The target is a TnsA endonuclease N-terminal domain-containing protein from Vibrionaceae.

Target sequence: MYVRNLRKPSANKNVYKFVSAKNGCTIMCESSLEYDCCYHLEYSDDVVSYCSQPKGYKYTFNGVSHSYTPDFYVVYRDGSTGFIEVKPLKMTFEPGFKEIFRCMQAEAHNLNTQLILVTDRQIRNGIYLENLKLVNRYSGCIENTCLVEKVWFMLNQYVSVCVKQLSQALNISVGDVLATVFRLVSLGRAKTKLDMKIDESTLISVA

Starting nanobody, numbered sequentially along the chain: QVQLVESGGGLVQPGRSLRLSCAASGYILFLRGVAWYRQAPGKQRELVASIRIGGSADYADSVKGRFTISRDNGKNTVYLQMNSLKPEDTAVYYCNVRNSDYWGQGTQVTVSS

Predicted structure:
Amino acid sequence: MYVRNLRKPSANKNVYKFVSAKNGCTIMCESSLEYDCCYHLEYSDDVVSYCSQPKGYKYTFNGVSHSYTPDFYVVYRDGSTGFIEVKPLKMTFEPGFKEIFRCMQAEAHNLNTQLILVTDRQIRNGIYLENLKLVNRYSGCIENTCLVEKVWFMLNQYVSVCVKQLSQALNISVGDVLATVFRLVSLGRAKTKLDMKIDESTLISVA
Amino acid sequence: QVQLVESGGGLVQPGRSLRLSCAASGYILFLRGVAWYRQAPGKQRELVASIRIGGSADYADSVKGRFTISRDNGKNTVYLQMNSLKPEDTAVYYCNVRNSDYWGQGTQVTVSS
């Protein structure tokens, strides 16, 4: 009955794998919070590319040099870059954190980049993250590429149209419309409000 | 649901300073650019300042050198520091997530002697 695997071997601690279409590779994450952050990076129009466990840098604190490896390195559409440190908000209140993080940020600035603190309050933001996970779930090839183009064509004919209207006009299930819409959103060809539950009344428009 | 709440407006004398805040909930500010717009009575809404996700900022010519946009990602908040205020800066100030329909309800800034 019992399984022995309570502790992982120390050789490899990457327990979360995010398959990234944007980067054309698998992003290896060491925590579920970092994994959830990947959804936000993957579907941001302002992020061109990102990687986990980038080459780090050294910073000085109280006269001592320390090595630091950020959680992500990001290239943005405007040509700027940034390192990201992912941390539960509670941990940022620990004594000394702000002082050390400020030194890390100062050194990133000296390297002509930045270090951005990102917390669970921003990453695990309810329905928005849930919708990104749905977008990601349907980002692969769906069964009917013809349907994808039919839905896309209809989106181009209107300022906006709801899922139910698409279902009725094309004589297909709401479920098939939703899957197709999520695929189109993942491709950047359609948009919808991701901060609300997505259902048959949801309005869709061309991106 | 996404909410953007502006604060920090008020009535001030010319030459003084104000700091506006835009606090966001239900959304991620660190992955989108944010902008401040203003609208004076009888005029169209105009861009004042924007900050890109990478941290670079742009300003309208009328506010360059006087206004500074910044953000605090840990608090999910964007700021507009407004120094050397002039009567022509009088307006309702709005924050907006760039390339989106997410807007705050605005905060009034009035500069008069």

All structures and binding outcomes here come from computational prediction, not from experiment.

How do the binder substitutions G54L and S56R, both in CDR2, affect the starting design?

Result: They are predicted to weaken binding. G54 makes a backbone hydrogen bond to target Q114, while S56 has no stable partner. The variant cannot be placed reliably on the target, so the cause is uncertain.

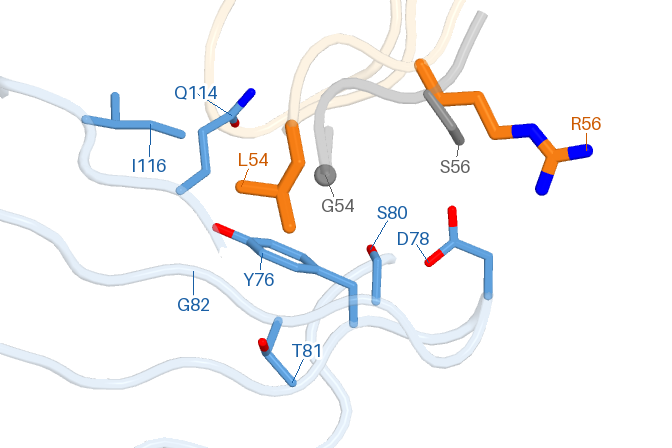
G54L and S56R near target D78, S80 and Q114, with old side chains gray, new ones orange and target residues blue. These views use one predicted model apiece and draw its polar contacts as dashes; only those that persist from model to model count as bonds in the text.

What about G55N in CDR2 with Y102N in CDR3?

Result: This variant underperforms in silico. G55 only grazes target Q114, but Y102 lies against target D195 and hydrogen-bonds to it. Losing the aromatic ring may be costly, though no dependable model of the complex confirms this.

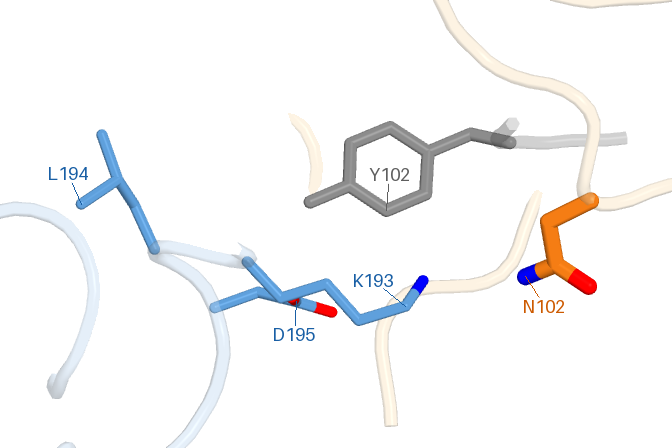
Y102N, overlaid on the starting pose, beside target K193, L194 and D195.

How does the pair G54H and S56A fare?

Result: It is predicted to be harmful. Histidine replaces the glycine that bonds to target Q114, and the binder's placement again becomes uncertain. Because alanine adds no bulk at 56, suspicion falls on position 54.

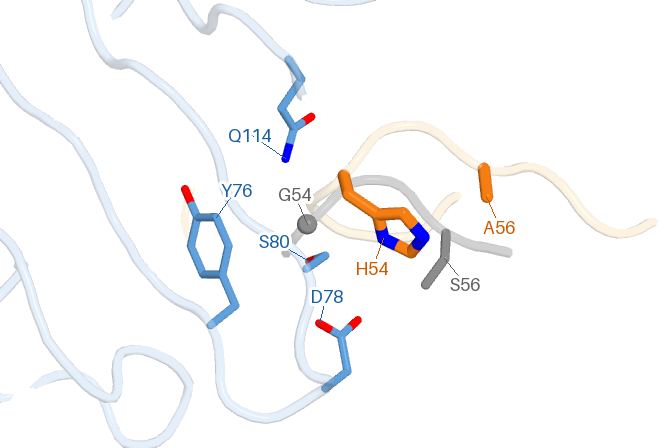
G54H and S56A near target Y76, D78, S80 and Q114.

What happens with G54N and G55H?

Result: Predicted binding weakens, and the starting design remains the current lead. Both glycines beside target Q114 gain side chains, and no clear binding mode emerges. The turn may need glycine's small size or backbone freedom.

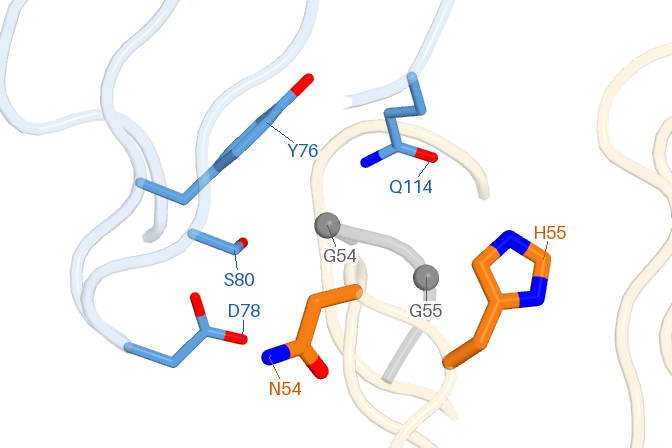
G54N and G55H near target Y76, D78, S80 and Q114.

What follows from I28P in CDR1 with P replacing I53 (I53P) and D58N in CDR2?

Result: The variant far outperforms the start in silico and becomes the current lead. I28 rested against target H40 and Q122, whereas P28 meets Q122, N125 and Y128. P53 keeps isoleucine's packing on target D46 and Y76 and takes over G54's backbone bond to Q114. Binder F30 gains target C37, H40 and I116, while position 58 stays out of contact. The prolines may stiffen the loops in a suitable shape, but no substitution is tested alone.

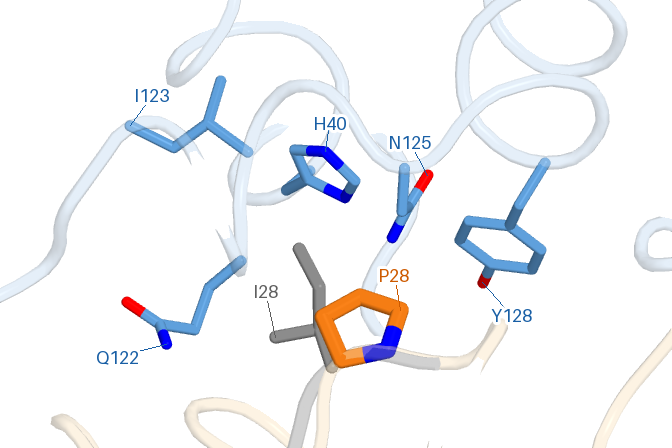
I28P among target H40, Q122, N125 and Y128.

How does this lead respond to R52K, P53Q and, in CDR3, D101S?

Result: The set is predicted to weaken binding greatly. K52 only brushes target D78, where arginine packed, and S101 loses a faint contact with target K193. Q53 retains target Y76 and Q114 but no longer packs against D46. Despite a new salt bridge from binder R32 to D46, F30 and L31 lose hydrophobic contacts, which may explain the drop.

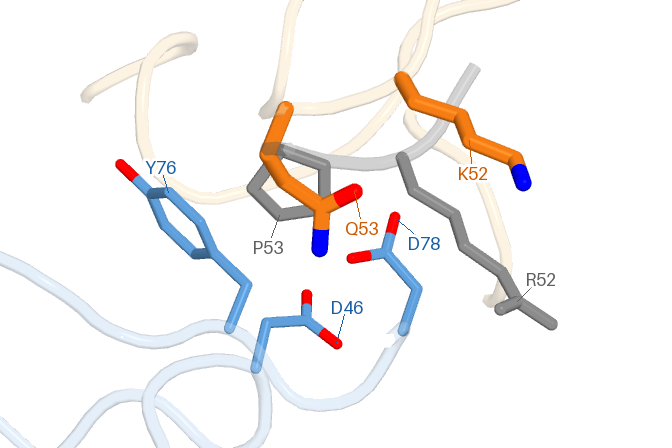
P53Q and R52K beside target D46, Y76 and D78.

What do R32K and V34M in CDR1 do alongside P53T and A57S?

Result: Together they are predicted to be harmful. K32 loses arginine's hydrogen bonds to target S44 and Y128. T53 gains a hydrogen bond to target D46 but gives up the backbone bond to Q114. Positions 34 and 57 make no lasting contact.

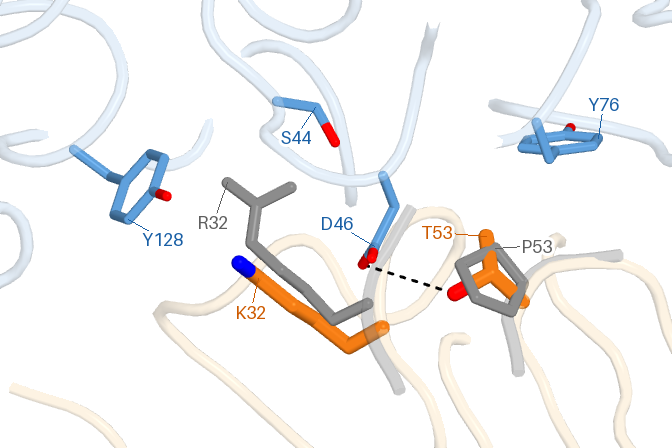
P53T and R32K with target S44, D46, Y76 and Y128.

And if R32K is paired with R52S?

Result: The pair is predicted to strengthen binding and is carried forward. Here K32 trades arginine's hydrogen bonds for salt bridges to target D45 and D46, and S52 hydrogen-bonds to target D78 where arginine merely packed. Both suit this acidic surface, and either could drive the gain.

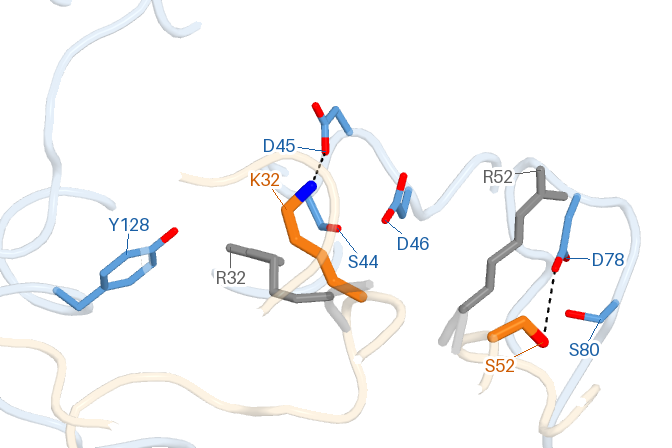
R32K and R52S near target D45, D46 and D78.

What is the effect of G33R in CDR1 with G54R?

Result: The variant underperforms badly in silico. R33 finds no partner, where glycine skimmed target D46. R54 lies against target Y76, S80 and Q114 and bonds to S80, but glycine's backbone bonds to S80 and Q114 disappear. Binder K32 also loses its bridge to target D45. Extra positive charge alone seems insufficient.

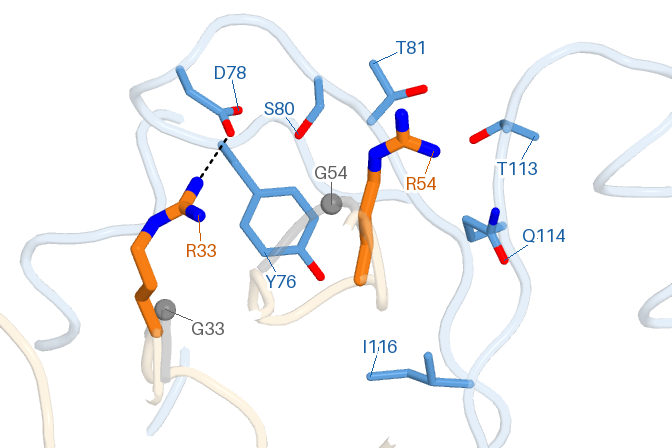
G54R and G33R with target Y76, D78, S80 and Q114.

How do the CDR1 substitutions G26I, Y27F and K32S compare with the current lead?

Result: They are predicted to weaken binding. I26 turns glycine's faint contacts into a backbone bond to target N125 and packing on D195, while F27 meets target Y128 as tyrosine did. S32 cannot form lysine's salt bridges, and binder F30 loses target L41 and Y76. These losses may outweigh the gains.

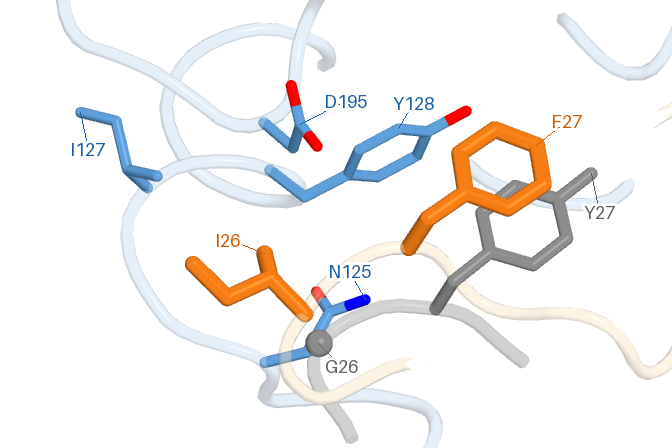
G26I and Y27F near target N125, Y128 and D195.

What comes of L29I and L31P in CDR1, A57T in CDR2 and S100T in CDR3?

Result: The combination is predicted to be helpful and becomes the current lead. P31 preserves leucine's packing on target H40 and S44 and adds a backbone bond to S44. Binder F30 regains target C37 and H40, although G54 loses its backbone bonds. Of the substituted residues only P31 touches the target, making it the likeliest contributor, though an unproven one.

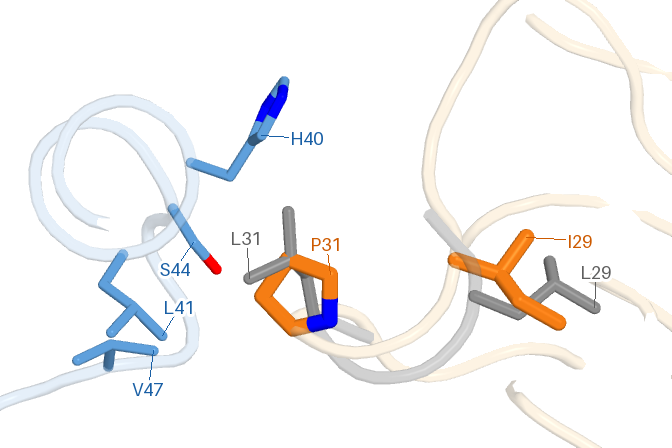
L31P and L29I with target H40, L41, S44 and V47.

How does a variant with G26Y, G33L, G55S and the CDR3 substitution N99Y perform?

Result: It is predicted to be very harmful. Y26 remains peripheral, L33 keeps the backbone bond to target D46, and S55 and Y99 firm up marginal contacts with target Q114 and D45, respectively. These contacts do not explain the drop. Losses elsewhere, including binder F30 with target H40 and binder K32 with target D45, hint at a displaced CDR1.

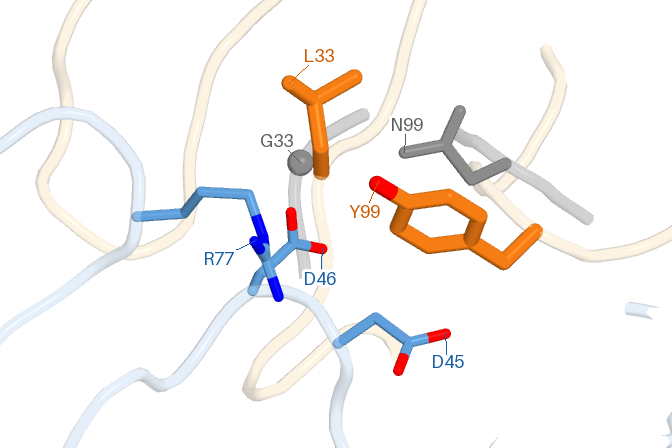
N99Y and G33L near target D45, D46 and R77.

What about P31L, G33A and N99D?

Result: In silico, this set underperforms the current lead. L31 adds packing on target L41 and V47, but A33 loses glycine's backbone bond to target D46. The formerly marginal position 99 now bridges to target R77 while placing negative charge near D46, a plausible source of repulsion.

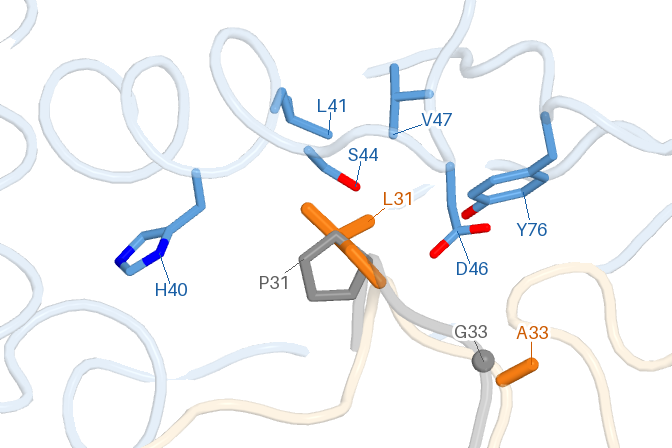
P31L and G33A beside target L41, S44, D46 and V47.

What do K32E, S56P and Y102L do?

Result: They are predicted to be harmless but bring no gain, so the current lead stays. E32 exchanges the salt bridges for a hydrogen bond to target S44 and sits near the like-charged D46. P56 swaps serine's bond to target D78 for packing on S80, and L102 largely releases target D195. A new bond from binder N99 to D46 may compensate, and K32's bridges appear dispensable in this setting.

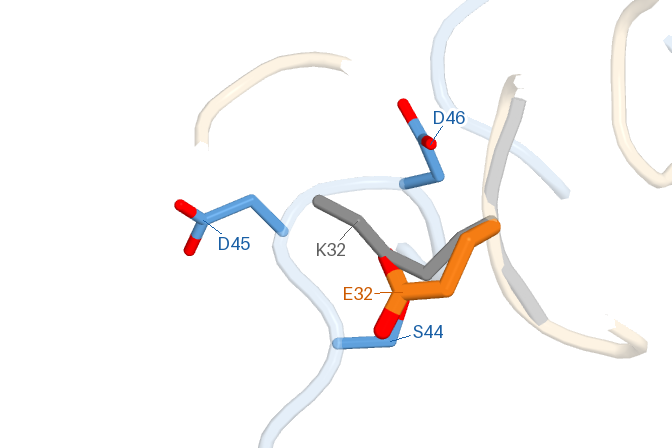
K32E beside target S44, D45 and D46.

How do P28I, P31L and S52T fare together?

Result: They are predicted to weaken binding. I28 trades target Y128 for I123, L31 loses the backbone bond to target S44, and T52 loses serine's hydrogen bond to target D78. Binder F30 also slips off target C37 and H40, consistent with the prolines shaping CDR1.

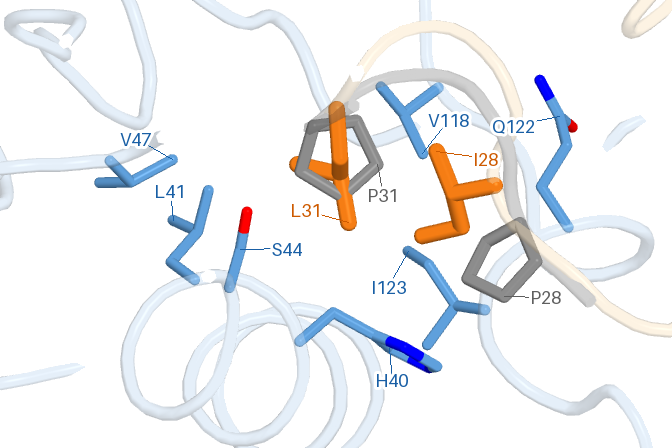
P31L and P28I among target H40, S44, Q122 and I123.

The best design carries I28P, L29I, L31P, R32K, R52S, I53P, A57T, D58N and S100T. It far outperforms the start in silico, with a confidently modelled interface.

Final sequence: QVQLVESGGGLVQPGRSLRLSCAASGYPIFPKGVAWYRQAPGKQRELVASISPGGSTNYADSVKGRFTISRDNGKNTVYLQMNSLKPEDTAVYYCNVRNTDYWGQGTQVTVSS

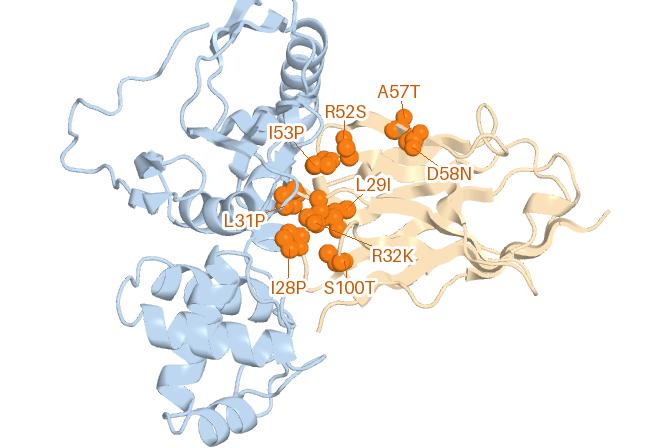
The final complex, with the target pale blue, the binder pale orange and substituted side chains as orange spheres.

The predictions favor an interface carried by CDR1 and CDR2. The binder's aromatic F30, never itself substituted, occupies a largely hydrophobic patch of target C37, H40, L41, I84, I116 and V118. Prolines at binder positions 28, 31 and 53 supply compact packing and probably rigidity. The target's acidic D45, D46 and D78 are met by binder K32, the G33 backbone and small hydroxyl side chains at 52 and 56, although 32 and 56 can tolerate change. Binder Y27 covers target Y128, framework residues hold target Q122, and binder V2 and Y102 rest against target D195.

Since substitutions always come in groups, these preferences are inferences. The predictions argue against replacing binder G33 or G54, removing the prolines, or adding bulky residues simply to gain contacts.